A minibinder for an OmpR/PhoB-type domain-containing protein

Let's begin with a phenylalanine near the very end of our target sequence, which comes from an OmpR/PhoB-type domain-containing protein of Micrococcales. Our starting binder gathers its first two helices around this ring, while its third reaches a separate patch.

Here is the target: MVFPDGRRVPLSLRRAEILALLDSRRRGWSAMELAYEVYGETGAASTIRIEMHRIRAAASGLVESNPYRLTDAAHGTSDASRVVRSMRNGQLAEALDAYSAPLLSRSAAFAIESLRVELSDAVGTAVRASGSAELIKRWCATDMGSTDERAVHVLGRLLGPRDAGYLSFRARSERLDREFGL

And here is the starting binder: MNMDLMFLLRKFLDGLISEKQFEKSLERFLEPKGDKKAVADLARYVDRHVKGEDKKIVLRIIAEVQKKFA

The two are predicted to dock like this:
Amino acid sequence: MVFPDGRRVPLSLRRAEILALLDSRRRGWSAMELAYEVYGETGAASTIRIEMHRIRAAASGLVESNPYRLTDAAHGTSDASRVVRSMRNGQLAEALDAYSAPLLSRSAAFAIESLRVELSDAVGTAVRASGSAELIKRWCATDMGSTDERAVHVLGRLLGPRDAGYLSFRARSERLDREFGL
Amino acid sequence: MNMDLMFLLRKFLDGLISEKQFEKSLERFLEPKGDKKAVADLARYVDRHVKGEDKKIVLRIIAEVQKKFA
């Protein structure tokens, strides 16, 4: 996790989940909402309050309360926000540089899984529409893009049926087709 | 999450294979003592993230296959 001044601070999975949720909704969250989304039905608002205290102790000026939200200075500084901002600005290469792994891939929290899917869909759509074989190759090589058969088809149209990179990605899809009897 | 099953799901959702093909592919995945937990994980993913009629169709097919290989 990267702060506005460029610091990287190691975070527990739970704190990373909380910060990602805070960054996802500018208007903020109640403690009960965060408890549910991070811990599920057994989540307690008191657990969230404790975690918020610890976040403030570790990095002043990062979060505000009532409702819980990132400060204006901290908002949009996450890797996920940088990916979205880069795409909005038409800077897909920069977006892919920032998008090295699925959003919090170890998290099973409902809201995090939703954000993860939304982000990968947005990037995939932008990349497939980009007209850039280079960006599509980079995308297909990532974990997020590894299942994007539509991107492989676009790559084939751009480079032709004999391009080595295209054939490599197609062979991966063809092997899976055979294993599934398709 | 099993990535082979994600590939299969995406292929169905993108309209590249039929319901019957999706069902048979799931059956093939399970036939040689396949990973039942991976299919259960797929069902949870579909329940959470797939919407509308596609959700109903996929969950029904997964449930039918799980019952057959119970």
């Amino acid at each position: 996790m990267v702060f506005p001044d460029g610091r990287r601070v190691p975070l527990s999975l739970r704190r990373a989940e909380i910060l990602a949720l805070l960054d996802s909704r500018r208007r903020g969250w109640s403690a009960m909402e965060l408890a549910y989304e991070v811990y599920g039905e057994t989540g307690a608002a008191s657990t969230i309050r404790i975690e918020m205290h610890r976040i403030r102790a570790a990095a002043s000026g990062l979060v505000e309360s009532n409702p819980y939200r990132l400060t204006d200075a901290a908002h949009g500084t996450s890797d996920a926000s940088r990916v979205v901002r880069s795409m909005r600005n038409g800077q897909l290469a920069e977006a892919l540089d920032a998008y090295s792994a699925p959003l919090l891939s170890r998290s099973a929290a409902f809201a995090i899984e939703s954000l993860r899917v939304e982000l990968s869909d947005a990037v995939g759509t932008a990349v497939r529409a980009s007209g850039s074989a280079e960006l599509i190759k980079r995308w297909c090589a990532t974990d997020m893009g590894s299942t994007d058969e539509r991107a492989v088809h676009v790559l084939g149209r751009l480079l032709g049926p004999r391009d080595a990179g295209y054939l490599s990605f197609r062979a991966r899809s063809e092997r899976l087709d055979r294993e599934f009897g398709l | 999450m099993n990535m082979d099953l994600m590939f299969l799901l995406r292929k169905f959702l993108d309209g590249l294979i039929s319901e019957k093909q999706f069902e048979k592919s799931l059956e093939r995945f399970l036939e040689p003592k396949g990973d039942k937990k991976a299919v259960a994980d797929l069902a949870r993913y579909v329940d959470r993230h797939v919407k509308g009629e596609d959700k109903k169709i996929v969950l029904r097919i997964i449930a039918e296959v799980q019952k057959k290989f119970a």

That phenylalanine is Phe180. The binder has 70 residues, so every residue numbered above 100 belongs to the target. All the structures and effects we discuss are computed, and none is confirmed by experiment. Each mutant is built from the best design so far, which we call the reference, and is compared with it.

1. We start with glutamine 21 to methionine, in the binder's second helix, where the glutamine rests against target Leu182. This mutation likely disfavors complex formation, and strongly. The mutant has no reliable predicted placement. Methionine might seem a natural partner for leucine, so the contact alone doesn't explain the loss.

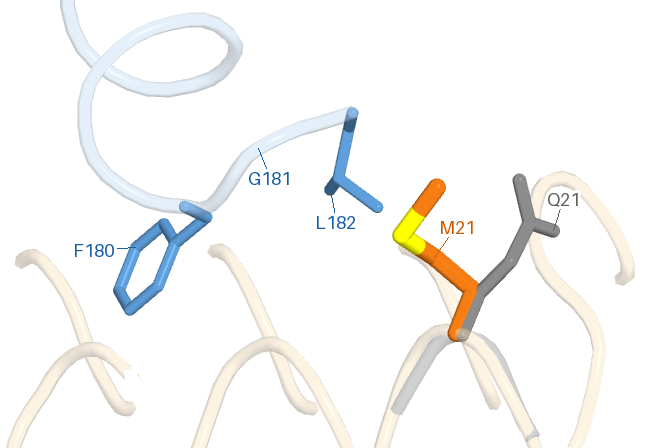
Glutamine 21 (gray) to methionine (orange), overlaid on the reference pose, with target Phe180, Gly181 and Leu182 in blue. Dashes in these pictures mark polar contacts in a single prediction; the text follows the consensus of the predictions, so the two can differ.

2. Now take glutamine 21 to valine with arginine 48 to aspartate. The glutamine touches Leu182, while the arginine, in the third helix, meets target Phe110 and forms a salt bridge with Glu113. Predicted binding worsens sharply, and the complex becomes uncertain. Aspartate could repel Glu113, though we can't separate the two mutations.

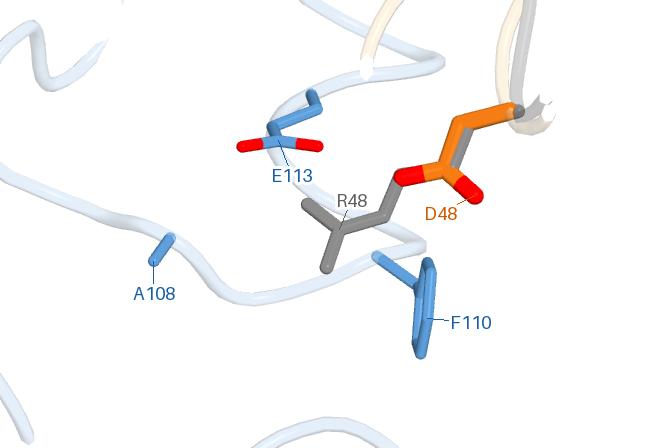
Arginine 48 to aspartate, overlaid on the reference pose near target Ala108, Phe110 and Glu113.

3. Methionine 3 to isoleucine alters a first-helix residue that only grazes target Asp143, Ser146 and Thr147. The computed verdict is very unfavorable, with no dependable binding arrangement. Such light contacts offer little explanation, although a side chain branched near the backbone may suit this helix less well.

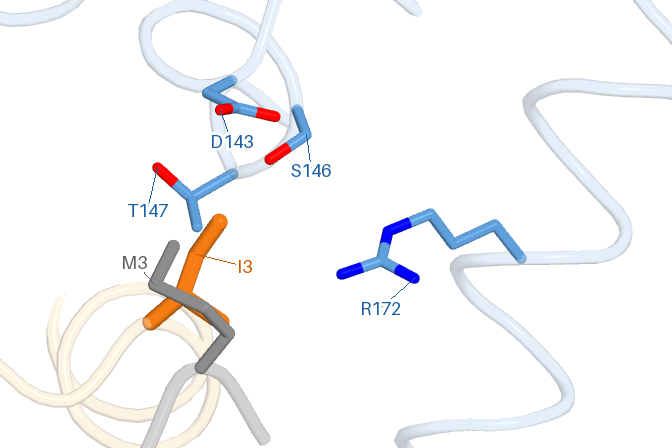
Methionine 3 to isoleucine, with target Asp143, Ser146, Thr147 and Arg172.

4. Here we pair arginine 10 to lysine with glutamine 21 to asparagine. The first-helix arginine hydrogen-bonds to target Thr147 and sits near the positive Arg128, and the glutamine touches Leu182. Set against the reference, this mutant is predicted to be a far weaker binder. Its position is unresolved. Both side chains get shorter, so either may fall short of its partner.

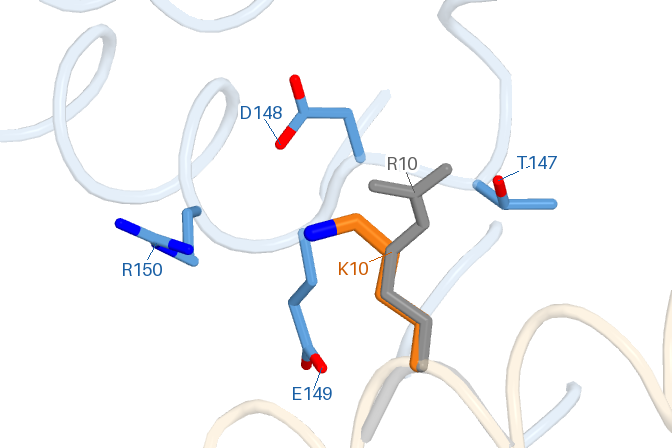
Arginine 10 to lysine, overlaid on the reference pose beside target Thr147 through Arg150.

5. Phenylalanine 7 to tyrosine adds a hydroxyl to a first-helix ring lying against target Thr147, Glu149, Ser173 and Leu176. In the prediction, this mutant performs far better than the reference. The ring keeps most of its packing, and the tyrosine hydrogen-bonds to Glu149, Asp177 and the backbone of Ser173. Binder Met3 also gains contact with Asp143, while His49 loses its packing against Glu113. The hydroxyl probably satisfies polar groups that phenylalanine cannot. We carry Tyr7 forward.

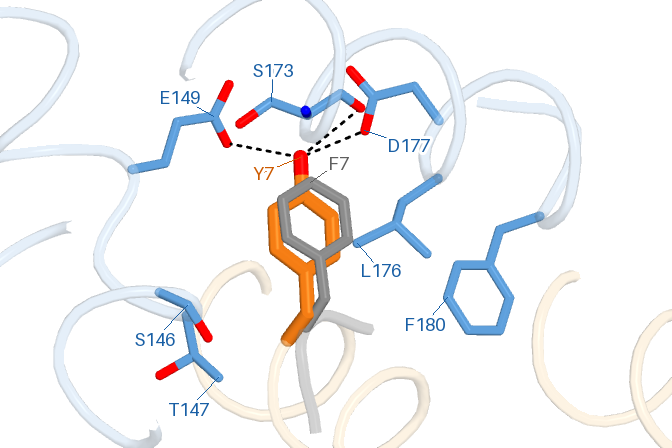
Phenylalanine 7 to tyrosine, among target residues including Thr147, Glu149, Ser173, Leu176 and Asp177.

6. One helical turn along is lysine 11 to asparagine. The lysine forms salt bridges with target Glu149 and Asp177 and leans on Leu182. The mutation likely disfavors complex formation by a wide margin. No trustworthy complex emerges, presumably because asparagine has neither the charge nor the reach to bridge those acids.

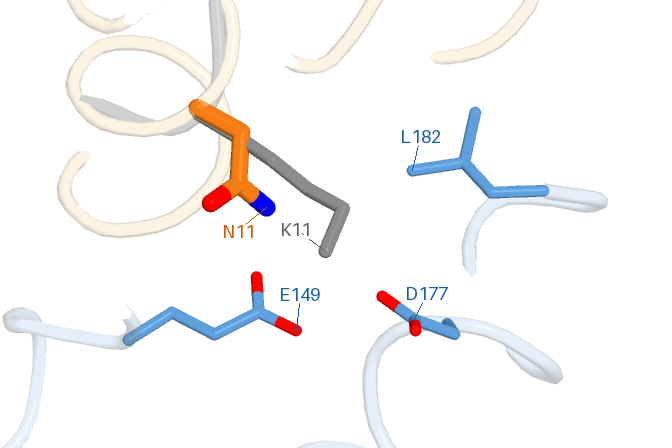
Lysine 11 to asparagine, overlaid on the reference pose with target Glu149, Asp177 and Leu182.

7. Consider serine 25 to lysine, in the second helix. The serine touches target Phe180 and hydrogen-bonds to its backbone. Modelled binding worsens greatly, leaving the binder's placement in doubt. A long lysine may not fit where a small hydroxyl approaches the target's main chain.

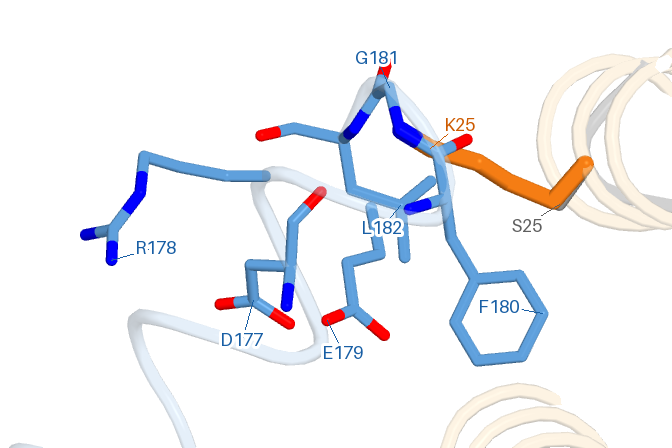
Serine 25 to lysine, overlaid on the reference pose beside target Asp177 through Leu182.

8. This mutant combines tyrosine 7 to leucine with lysine 11 to proline. Both original residues engage target Glu149 and Asp177. The predicted verdict is strongly unfavorable, and we have no reliable contacts to inspect. Neither new side chain can supply those polar bonds, and proline may also distort the first helix.

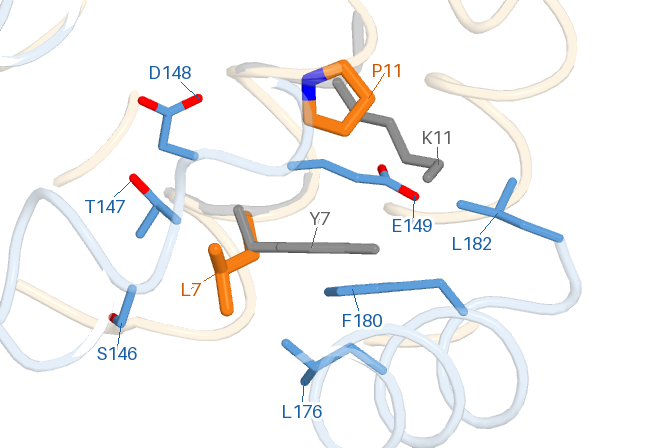
Tyrosine 7 to leucine and lysine 11 to proline, overlaid on the reference pose near target Thr147, Glu149, Leu176 and Phe180.

9. Isoleucine 17 to valine trims a loop residue that touches target Leu182. The mutant is expected to bind about as well as the reference. Valine still meets Leu182, so the missing methyl group seems dispensable. Binder Arg28 gains a hydrogen bond to the backbone of Arg178, with no clear benefit. The reference keeps Ile17.

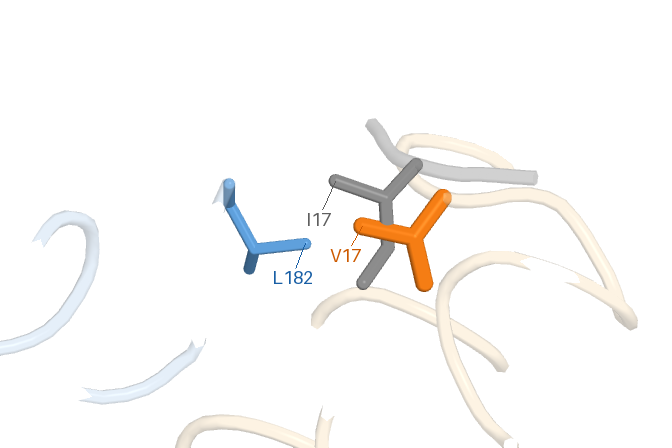
Isoleucine 17 to valine, beside target Leu182.

10. Now we have leucine 16 to tyrosine with histidine 49 to phenylalanine. The loop leucine just brushes target Glu149, and the third-helix histidine lies against Ser114 and Val117. This mutant is predicted to perform better than the reference. Tyr16 spreads across Glu149, Arg150 and His153, while Phe49 keeps the histidine's partners. Binder Met6 and Arg10 also pick up Met144, although Asp14 now sits near the like-charged Asp148. The gain could come from broader loop contact, a less polar ring beside Val117, or both. We carry both mutations forward.

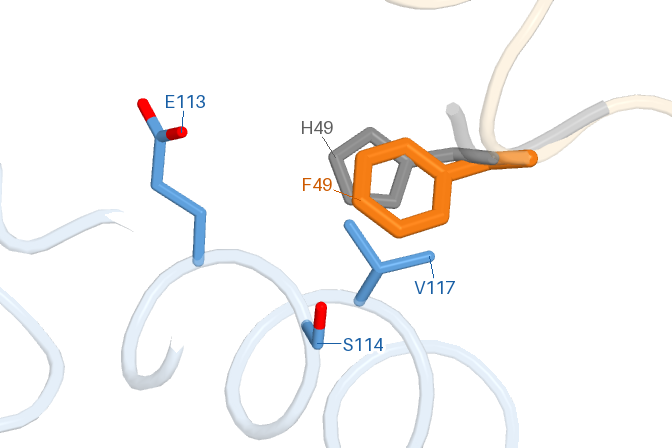
Histidine 49 to phenylalanine, with target Glu113, Ser114 and Val117.

11. Take arginine 28 to alanine with phenylalanine 49 to leucine. The second-helix arginine lies along target Phe180 and Gly181 and hydrogen-bonds to the Glu179 backbone, while the phenylalanine covers Ser114 and Val117. Together, the mutations likely disfavor complex formation. Ala28 hardly reaches the target, and Leu49 loses Val117. Elsewhere, binder Arg48 loses its salt bridge to Glu113, and Arg10 leaves Met144. Smaller side chains plausibly loosen both patches, but we can't apportion the cost.

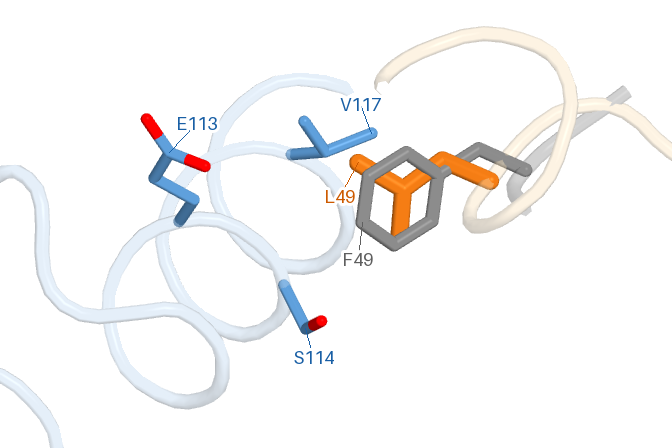
Phenylalanine 49 to leucine, with target Glu113, Ser114 and Val117.

12. In the first helix, leucine 5 to methionine comes with lysine 11 to tryptophan. The leucine touches target Phe180, and the lysine pairs with Glu149 and Asp177. Computed binding falls steeply, and no convincing arrangement appears. Losing the lysine's charge is a plausible cause, as with asparagine, though the methionine may contribute.

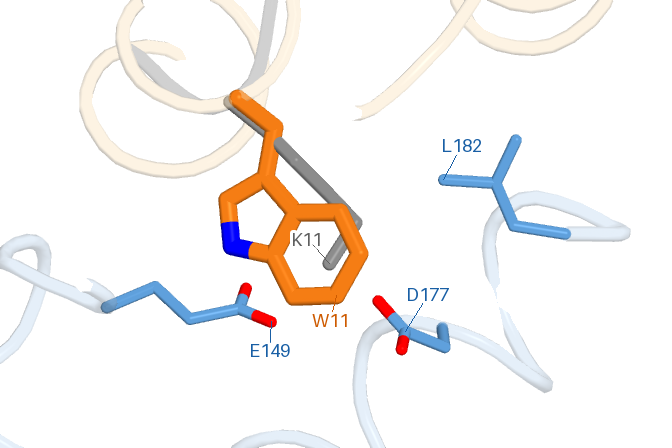
Lysine 11 to tryptophan, overlaid on the reference pose with target Glu149, Asp177 and Leu182.

13. We turn to aspartate 14 to methionine with serine 25 to alanine. The first-helix aspartate forms a salt bridge with target Arg150, near Asp148, and the serine bonds to the Phe180 backbone. The modelled verdict is very unfavorable. Met14 still touches Arg150 and Ala25 still touches Phe180, but both polar bonds disappear. Binder Arg10 also loses packing against Met144 and Thr147, while Tyr7 gains some against Glu149. This suggests that simple contact can't replace at least one of those bonds.

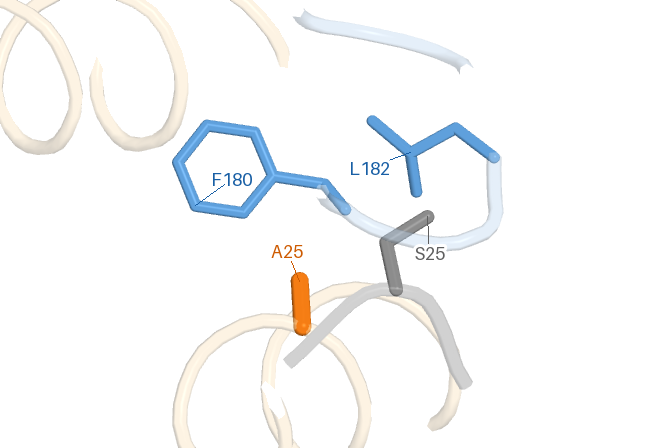
Serine 25 to alanine, beside target Phe180 and Leu182.

14. Here leucine 8 to phenylalanine joins aspartate 14 to arginine. From the first helix, the leucine meets target Phe180 and the aspartate pairs with Arg150. Beside the reference, this mutant is a much weaker predicted binder, with no settled position. Arginine may repel Arg150, and the added ring may crowd Phe180.

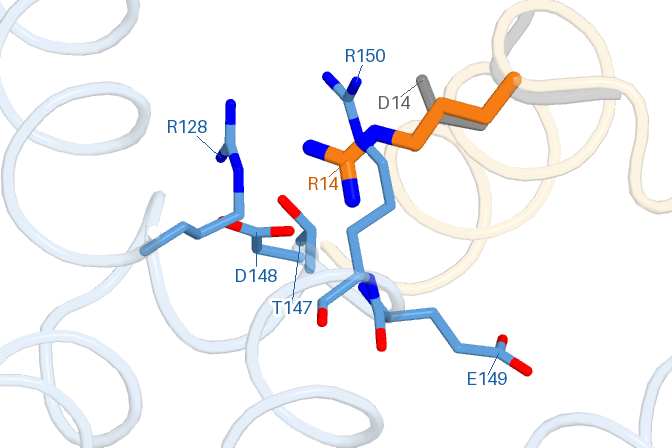
Aspartate 14 to arginine, overlaid on the reference pose near target Arg128, Asp148 and Arg150.

15. Leucine 8 to glutamate changes that same neighbor of target Phe180, this time alone. The mutant is computed to perform far worse than the reference, and it can't be placed with confidence. Burying a charge against an aromatic ring, close to the target's own acids, is probably costly.

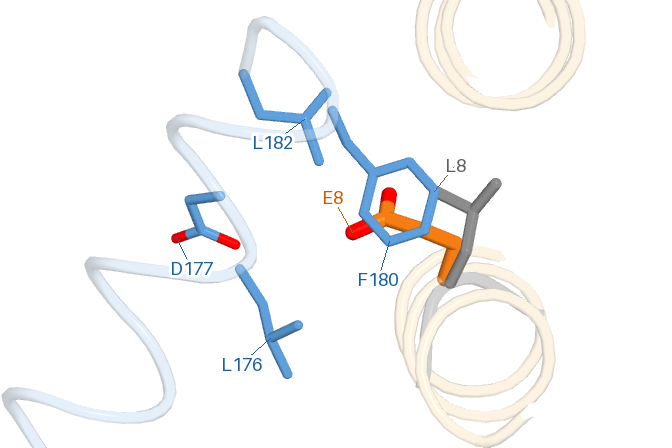
Leucine 8 to glutamate, overlaid on the reference pose with target Leu176, Asp177, Phe180 and Leu182.

16. Serine 25 to phenylalanine puts a ring where the hydroxyl bonds to the backbone of target Phe180. This likely disfavors complex formation heavily, and the geometry is uncertain. Crowding may play a part, but lysine, alanine and phenylalanine all remove the hydroxyl, which points to that hydrogen bond as a shared cause.

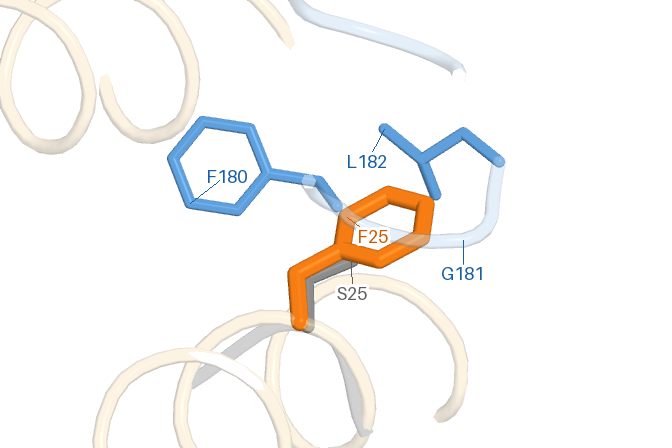
Serine 25 to phenylalanine, overlaid on the reference pose with target Phe180, Gly181 and Leu182.

17. Now combine leucine 8 to glutamate with arginine 10 to lysine. The leucine touches target Phe180, while the arginine meets Asp148 and hydrogen-bonds to Thr147 and the Met144 backbone. Predicted binding worsens drastically, with no dependable complex. Glutamate alone already does this, so we learn little about the lysine.

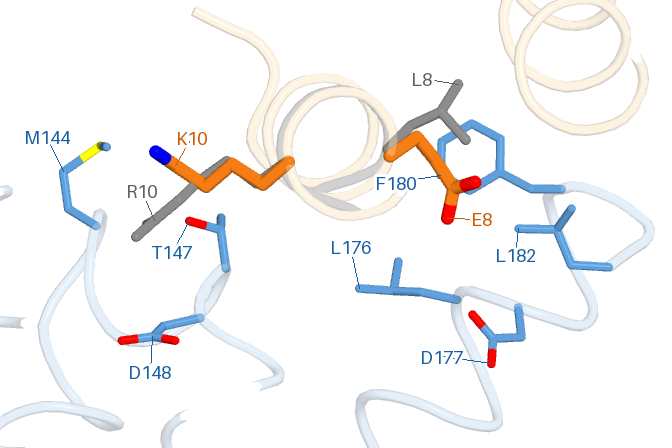
Leucine 8 to glutamate and arginine 10 to lysine, overlaid on the reference pose near target Met144, Thr147, Asp177 and Phe180.

Our best design is therefore mutant 10, which is predicted to bind far better than the start. It carries phenylalanine 7 to tyrosine, leucine 16 to tyrosine and histidine 49 to phenylalanine.

Here is its sequence: MNMDLMYLLRKFLDGYISEKQFEKSLERFLEPKGDKKAVADLARYVDRFVKGEDKKIVLRIIAEVQKKFA

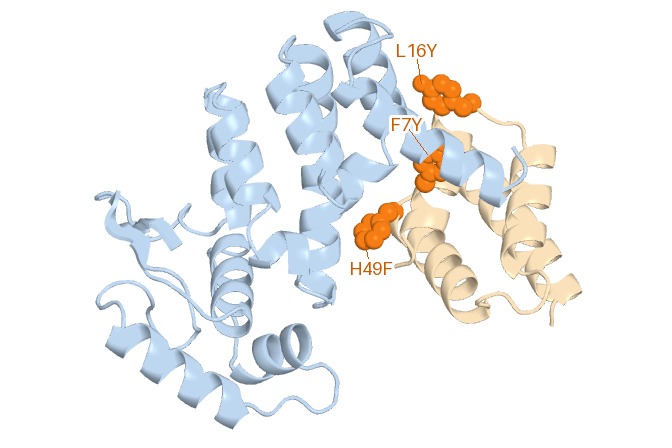
The whole final complex, with the target pale blue, the binder pale orange and the side chains that differ from the start as orange spheres.

So what does this target want? The predictions favor a hydrophobic cradle for its Phe180, built from binder Leu5, Leu8 and Phe29, with a small hydrogen-bonding serine at 25 and Arg28 alongside. At target Glu149 and Asp177, they favor a long, positive lysine at 11 and a tyrosine at 7, whose hydroxyl gives the only gain we can assign to a single mutation.

Around that core, they favor an acid at 14 facing target Arg150, and arginines at 10 and 48 facing Thr147 and Glu113, respectively. Aromatic rings at 16 and 49 complete the picture, although the evidence for all these outer positions comes from paired mutations. Position 17 accepts either isoleucine or valine.

The predictions argue against a negative charge at 8, bulk at 25, and removing or reversing the salt bridges. They also favor keeping Met3 and Gln21, where even modest contacts don't mean that a residue is free to change.